Client: What is the target, and where on it does the binder sit?

Consultant: It is an extracellular repeat of the HAF family from Kibdelosporangium aridum, possibly one domain of a larger protein. The site is a surface of strands and neighboring loops, mixing aromatic, polar and charged side chains. All the complexes here are models, and the binding outcomes are predicted from them, not measured.

Client: The target sequence is: MITGTVQQGSVSYAVRWERNGSITKLDALPGGQSAEGTEINDTGMIVGWSLDAGGESRPVRWAADGSVTDLGVLRGHVWGYAEAVSNNGMAVGRSIGTNVRGVRWSR

The starting binder, a nanobody, is: QVQLQESGGGLVQPGGSLRLSCAASGSISSFRNTGWYRQPPGKQREWVATILSSGGIAYADSVKGRFAISRDNAKNTVYLQMNDLKPEDTAVYYCNANGRSFRSWGQGTQVTVSS

Backbone model:
């Protein structure tokens, strides 16, 4: 399985390419209009980022069933990205505001 | 680091149009996204529109159907076409660029919609 981003018209959405060649579309956060998948693990969990309803980039995780979770950023920060995910579901990425911090999210 | 410069602001009557430009000193195709914000008089800065490196676009509800964001990677420029302008669109408009670890802002261009 692999993940990526597909553009259809003016919308970008995250996808999972299944082993059988089919494509599963992954939803952005509520009110978000675009998202990008960055990395997938062996259980089909995907991390990346999604715009929120206010146009900010949010670090997100998509479960194997496709449900999306806003992973959050550090207090006082504004945006972030999830960049990698382990097979046990730990994610790492960045939280950004007046500074940039590496962050970890548990499963 | 990327320097950004907005242009194209001005005074326009309600119902009119303006096209804003945001010229970047570096390649805009390498950013995760670029976009436009505005600061109305006496208010906080608010989001207007975003274009992703993938080409995905998003708009604030207040401008959907009236504004169009686009980019020209060869000219390192992001555009905001503003149609059917209303007095509430009066603001200083800022472009920004967002990478993996940075956010850069332009200096702003004034748009005034007044009869």
């Amino acid at each position: 399985m692999i993940t990526g981003t597909v553009q259809q018209g003016s919308v970008s959405y995250a996808v999972r390419w299944e082993r059988n060649g089919s494509i599963t579309k992954l939803d952005a956060l509520p009110g978000g209009q675009s998202a990008e998948g960055t990395e997938i693990n062996d259980t089909g969990m995907i991390v990346g980022w999604s715009l929120d309803a206010g146009g900010e980039s949010r670090p997100v995780r998509w479960a194997a069933d496709g449900s999306v979770t806003d992973l959050g950023v550090l207090r006082g920060h504004v945006w972030g990205y999830a960049e990698a995910v382990s097979n046990n579901g730990m994610a790492v990425g960045r939280s950004i505001g007046t500074n940039v911090r590496g962050v970890r999210w548990s499963r | 680091q990327v320097q950004l410069q907005e242009s194209g602001g001005g005074l326009v009557q309600p119902g009119g149009s303006l096209r804003l430009s945001c010229a970047a000193s570096g390649s805009i195709s390498s950013f995760r996204n670029t976009g436009w914000y505005r600061q109305p008089p006496g208010k906080q800065r608010e989001w207007v529109a975003t274009i992703l490196s993938s080409g995905g676009i998003a708009y604030a509800d207040s401008v959907k159907g009236r504004f169009a964001i686009s980019r020209d990677n060869a000219k390192n420029t992001v555009y905001l076409q503003m149609n059917d302008l209303k007095p509430e669109d009066t603001a200083v408009y800022y472009c920004n660029a967002n990478g993996r670890s940075f956010r850069s802002w332009g200096q702003g261009t004034q748009v005034t919609v007044s009869s």

Consultant: Residues are numbered straight along each chain, with no antibody numbering scheme. Each mutant is compared with the parent sequence, meaning the best design so far.

Client: Suppose S54A is present. Does the nanobody become a poorer binder?

Consultant: Yes, it is predicted to be far poorer. The binder's Ser54, in CDR2, hydrogen-bonds to target Ser12 and Glu36. Alanine has no hydroxyl and only grazes target Thr5, Gln7 and Ser12, so it probably gives up those bonds without adding useful packing. Binder Gly99 also loses its backbone bond to target Tyr81.

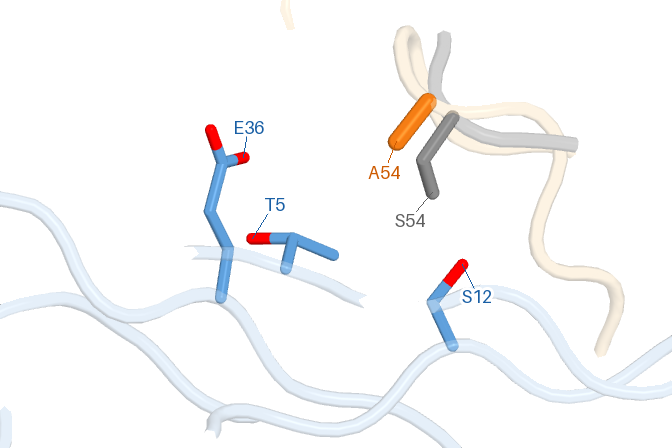
S54A beside target Thr5, Ser12 and Glu36, with the old side chain gray, the new one orange and target residues blue. Dashes in these pictures mark polar contacts in a single prediction; some don't hold up in repeat predictions, and the text doesn't count them.

Client: Evaluate G99S against the parent sequence.

Consultant: It probably outperforms the parent, and it is carried forward. In CDR3, the binder's Gly99 makes a backbone hydrogen bond to target Tyr81. Serine keeps it and adds one to target Trp79. Since both use the backbone, the less flexible serine may help by settling the loop.

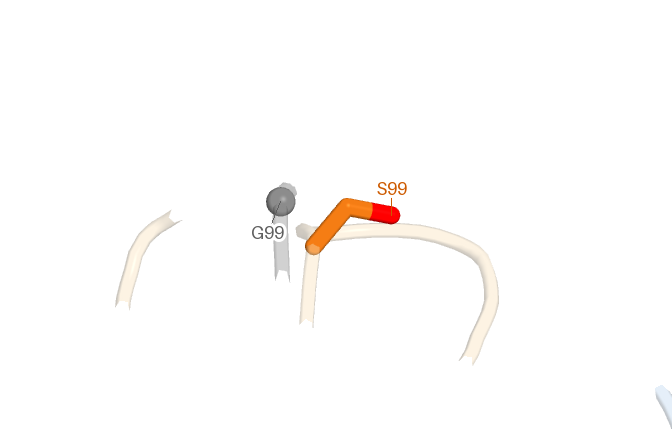
G99S, with no target residue near enough to draw.

Client: Is N33G+A58L+F102Y worth pursuing for binding?

Consultant: No, it is predicted to bind far worse. In the parent, binder Asn33 in CDR1 hydrogen-bonds to target Ser57, Ala58 in CDR2 rests against target Gln33, and Phe102 in CDR3 skims target Trp79 and Ile96. The mutant cannot be placed reliably on the target. Glycine cannot supply the asparagine's bond, but no single swap can be blamed.

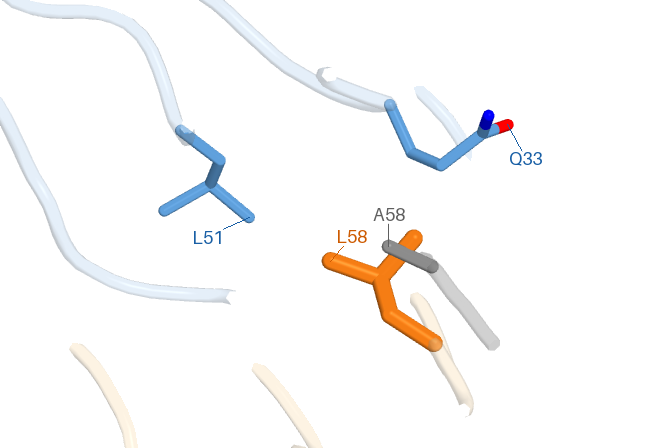
A58L with target Gln33 and Leu51.

Client: Would R32I+I57L+N98D make it a poorer binder?

Consultant: No, it is expected to be about as good, so the parent stays. In CDR1, binder Ile32 keeps the arginine's contact with target Tyr81 and adds Trp49. In CDR2, Leu57 holds target Ser10 as isoleucine did. In CDR3, Asn98 had no steady partner, and Asp98 sits near the like-charged target Glu56. Binder Tyr37 gains a bond to that glutamate, while Ser99 loses its backbone bonds. Gains and losses may cancel.

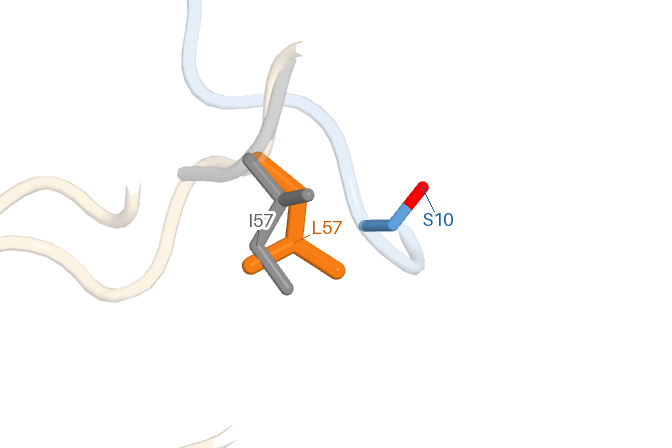
I57L beside target Ser10.

Client: How does A58Q compare with the parent sequence?

Consultant: It probably matches the parent and is not kept. The binder's Ala58 touches only target Gln33. Glutamine also reaches target Gly32 and Leu51 and hydrogen-bonds to the backbone of Gln33 and Asp52. However, binder Tyr59 loses its backbone bond to target Gln33, which may offset the additions.

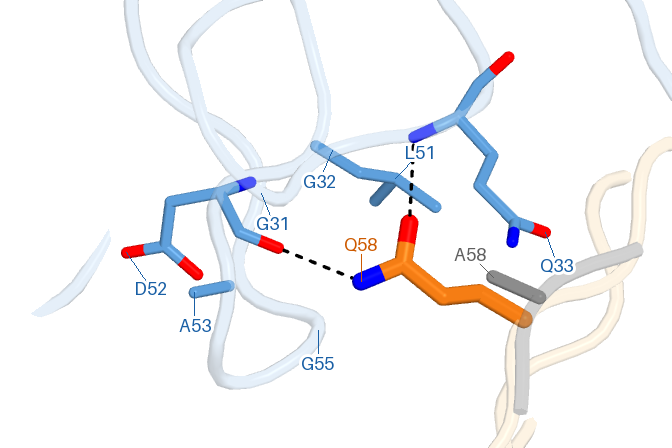
A58Q among target residues including Gly32, Gln33, Leu51 and Asp52.

Client: Is the T34M mutant worth pursuing?

Consultant: Not for binding, which is predicted to be unchanged. Neither threonine nor methionine at this CDR1 position contacts the target consistently. Binder Arg100 gains a backbone bond to target Arg94, with no evident benefit.

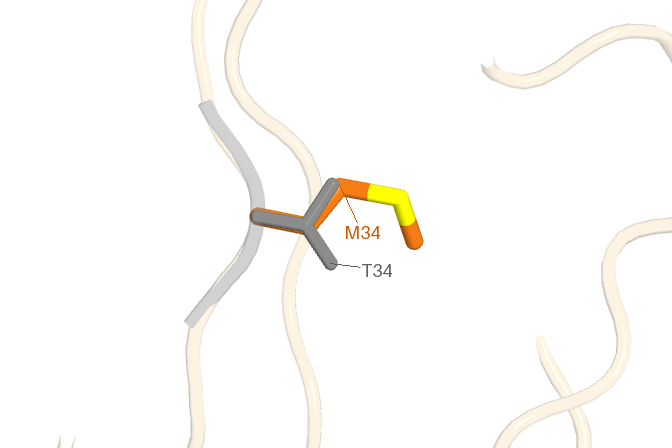
T34M, with no target residue close enough to show.

Client: Suppose R32Q+L52Y+S99P is present. Does binding suffer?

Consultant: Yes, the predicted binding is far poorer. The parent's Arg32 lies against target Tyr81, its Leu52 in CDR2 against target Trp49 and Leu51, and its Ser99 bonds to target Trp79 and Tyr81. The mutant has no dependable modeled position. Tyrosine might crowd the leucine's space, and proline lacks a backbone NH, but these are only possibilities.

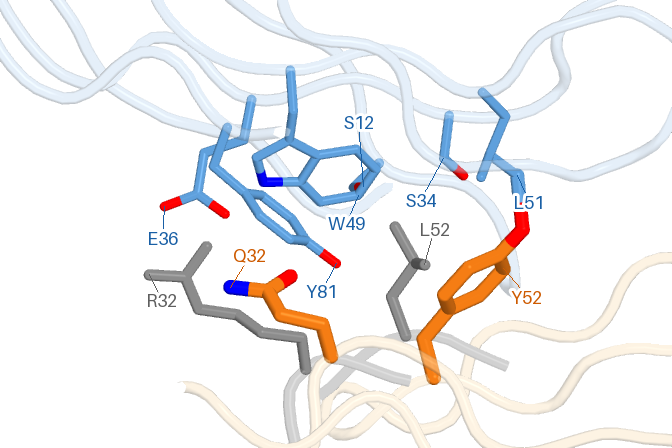
L52Y and R32Q with target residues including Trp49, Leu51 and Tyr81.

Client: Evaluate I57T+F102Y+R103N against the parent.

Consultant: It probably outperforms it, and becomes the parent sequence. Binder Thr57 keeps the backbone pairing with target Ser10, replaces isoleucine's packing with a hydroxyl bond to that backbone, and adds a backbone bond to target Ser34. In CDR3, Tyr102 stays peripheral, brushing target Val100. Binder Asn103 gives up the arginine's salt bridge to target Glu56, but stays on Trp79, reaches Ile96 and bonds to the Gly97 backbone.

Elsewhere, binder Arg32 gains a salt bridge to target Glu83 and binder Thr50 bonds to the backbone of target Gly55, though a few contacts lapse. Short polar side chains seem to suit these exposed backbone groups, but the credit cannot be divided.

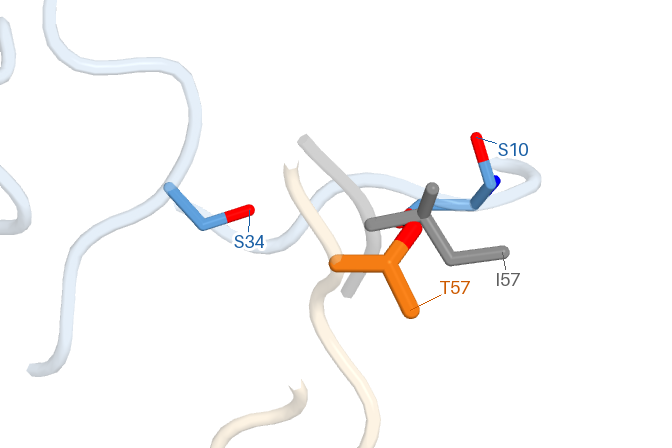
I57T with target Ser10 and Ser34.

Client: Is R32K+L52N+R100N worth pursuing for binding?

Consultant: No, it is expected to bind far worse. Binder Lys32 retains only target Tyr81, losing the arginine's hold on Trp49 and Glu83. Binder Asn52 trades leucine's packing on target Ser34, Glu36 and Leu51 for contact with Trp49 and a bond to Ser12. In CDR3, Asn100 reduces a salt bridge with target Glu83 to a hydrogen bond. Losing both bridges and the leucine's nonpolar surface plausibly outweighs the new contacts.

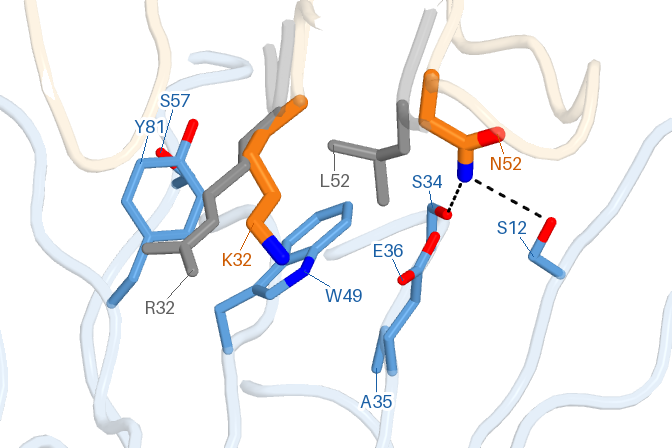
L52N and R32K with target residues including Ser12, Glu36, Trp49 and Tyr81.

Client: Would G55I+S101D+N103L give a poorer binder?

Consultant: Yes, far poorer in the prediction. In CDR2, binder Ile55 leans on target Gln7, where glycine made a backbone bond. In CDR3, Asp101 barely reaches target Val100, like the serine before it. Binder Leu103 keeps target Trp79 but loses Ile96 and the Gly97 bond. Nonpolar packing may be a poor substitute for those bonds, and a branched residue may strain the turn at 55.

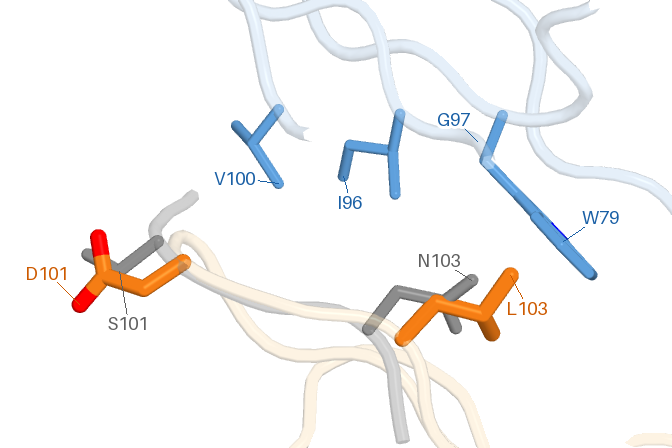
N103L and S101D with target Trp79, Ile96, Gly97 and Val100.

Client: How does N98D alone compare with the parent?

Consultant: It probably underperforms it by a wide margin. In this parent, binder Asn98 packs against target Trp79 and Ile96 and hydrogen-bonds to Tyr81. Aspartate keeps that bond and gains a salt bridge to target Arg94, but leaves Trp79 and Ile96. Binder Thr50 and Ser53 also lose bonds to target Gly55 and Glu36. The charge may shift the interface at a cost. The earlier mutant that tolerated this swap had other changes, and its parent's Asn98 was not yet engaged.

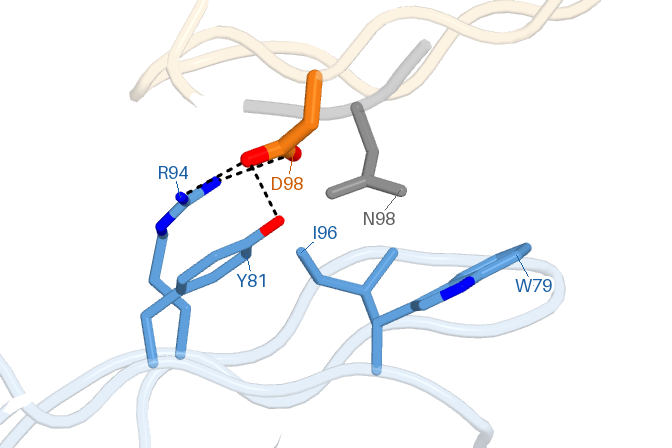
N98D with target Trp79, Tyr81, Arg94 and Ile96.

Client: Is S53E+S54L+Y59V worth pursuing?

Consultant: Yes, it is predicted to bind better, and it becomes the parent sequence. These swaps all lie in CDR2. Binder Glu53 keeps a backbone bond to target Glu36 but replaces serine's side-chain bond with a nearby like charge, hardly an obvious help. Binder Leu54 loses the hydroxyl bonds yet packs against target Thr5 and Glu36, perhaps compensating as alanine could not. Binder Val59 preserves the backbone bond to target Gln33. Binder Leu52 and Asn98 also gain packing on target Trp49 and Tyr81, respectively. No swap earns the credit alone.

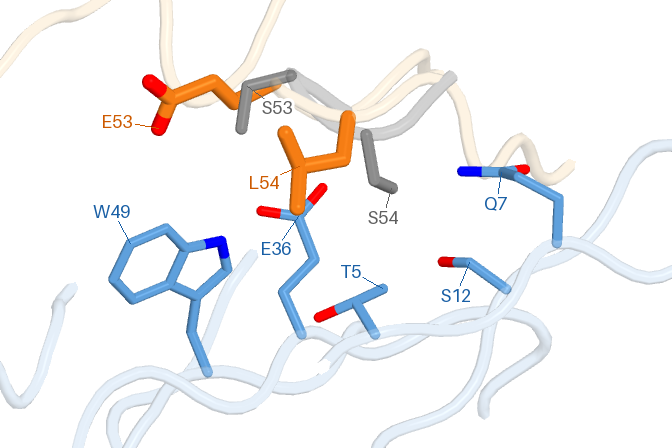
S54L and S53E with target residues including Thr5, Ser12 and Glu36.

Client: Suppose E53S+L54S+T57I is present. Is this a poorer binder?

Consultant: Yes, it is predicted to be poorer. The binder's restored serines regain side-chain bonds to target Glu36, and Ser54 to target Ser12, but the packing on target Thr5 goes. Binder Ile57 cannot make threonine's hydroxyl bond to target Ser10, and binder Leu52 slips off target Ala35 and Trp49. The recovered bonds apparently do not cover these losses.

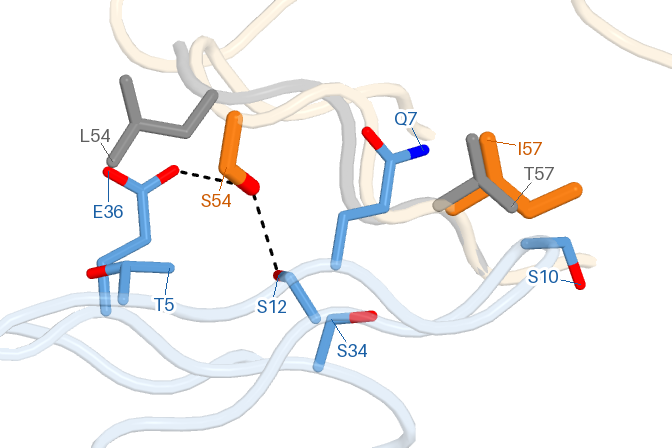
L54S and T57I with target residues including Thr5, Ser10, Ser12 and Glu36.

Client: Evaluate R32E against the parent sequence.

Consultant: It probably underperforms the parent badly. Binder Glu32 still lies against target Trp49 and Tyr81, but the salt bridge to Glu83 is gone, and binder Leu52 and Asn98 lose some packing. Reversing the charge near an acidic partner is the likely cause, since neutral isoleucine was tolerated in an earlier mutant, before this bridge formed.

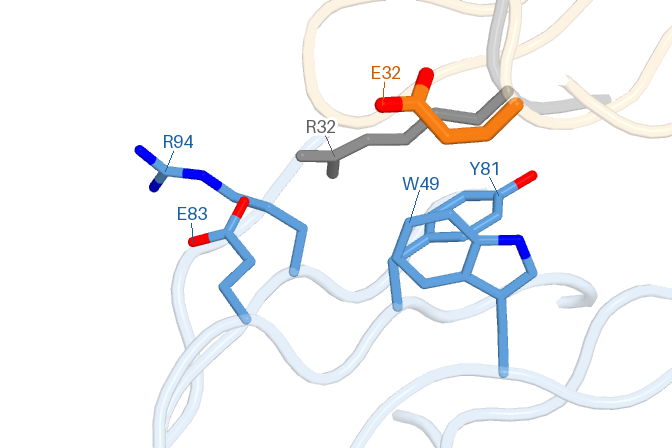
R32E with target Trp49, Tyr81, Glu83 and Arg94.

Client: Is N33Y+T57I+A58Q worth pursuing for binding?

Consultant: No, it is expected to bind far worse. The parent's Asn33 bonds to target Ser57, its Thr57 to target Ser10 and Ser34, and its Ala58 touches target Gln33. The mutant's placement is too uncertain to read new contacts. A58Q was harmless earlier and Ile57 allowed a stable pose, so the bulky tyrosine is the main suspect, though unproven.

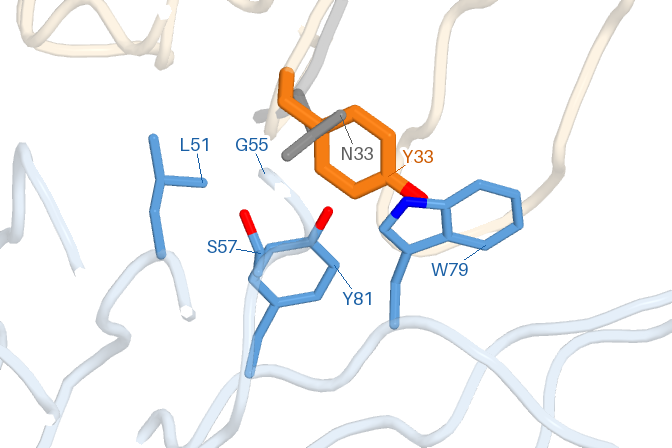
N33Y laid onto the earlier design's pose, with target Leu51, Gly55, Ser57, Trp79 and Tyr81.

Client: Would N33G+T57I+N103R make it a poorer binder?

Consultant: Yes, the models make it far poorer. Binder Gly33 loses the bond to target Ser57, and Ile57 loses the hydroxyl bond to target Ser10. Binder Arg103 recovers the salt bridge to target Glu56 but gives up Ile96 and Gly97, while binder Arg32 loses target Glu83. The recovered bridge seems insufficient against those combined losses.

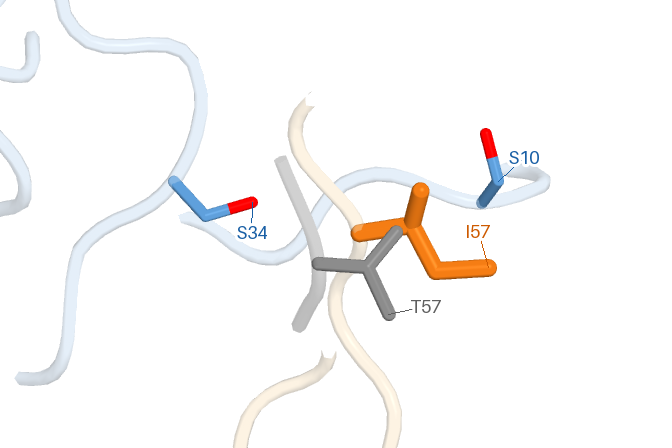
T57I with target Ser10 and Ser34.

Client: Which design is best overall?

Consultant: The one combining G99S, I57T+F102Y+R103N and S53E+S54L+Y59V. It is predicted to bind far better than the start, with a confidently modeled interface.

Its sequence is: QVQLQESGGGLVQPGGSLRLSCAASGSISSFRNTGWYRQPPGKQREWVATILELGGTAVADSVKGRFAISRDNAKNTVYLQMNDLKPEDTAVYYCNANSRSYNSWGQGTQVTVSS

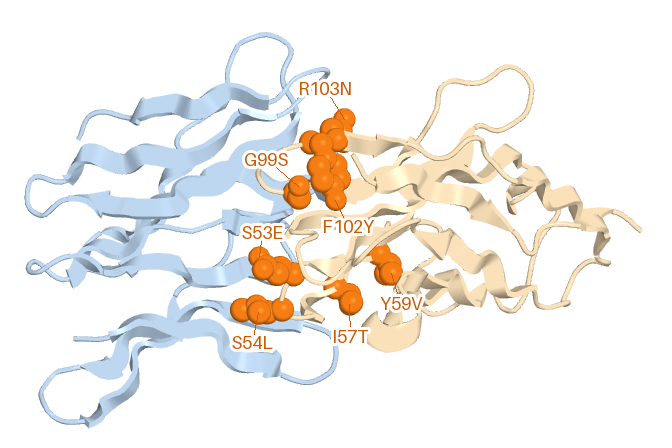
The whole final complex, target pale blue and binder pale orange, with side chains that differ from the start as orange spheres.

Client: What does this target want from a binder?

Consultant: The predictions favor arginine at binder position 32, lying across target Trp49 and Tyr81 and pairing with Glu83, and neutral asparagine at 98, against target Trp79, Tyr81 and Ile96. Serine is preferred to glycine at 99. Position 54 seems to need either a hydroxyl for target Ser12 and Glu36 or enough bulk to pack on Thr5.

With evidence only from combined swaps, they also favor the binder's Asn33 for target Ser57, Leu52 against target Trp49 and Leu51, and small polar residues at 57 and 103 for the backbone of target Ser10 and Gly97.

They disfavor acidic residues at binder positions 32 and 98 in the improved interface, alanine at 54, and probably replacing Asn33 or Leu52. A new salt bridge is no predicted gain when it costs established packing and hydrogen bonds.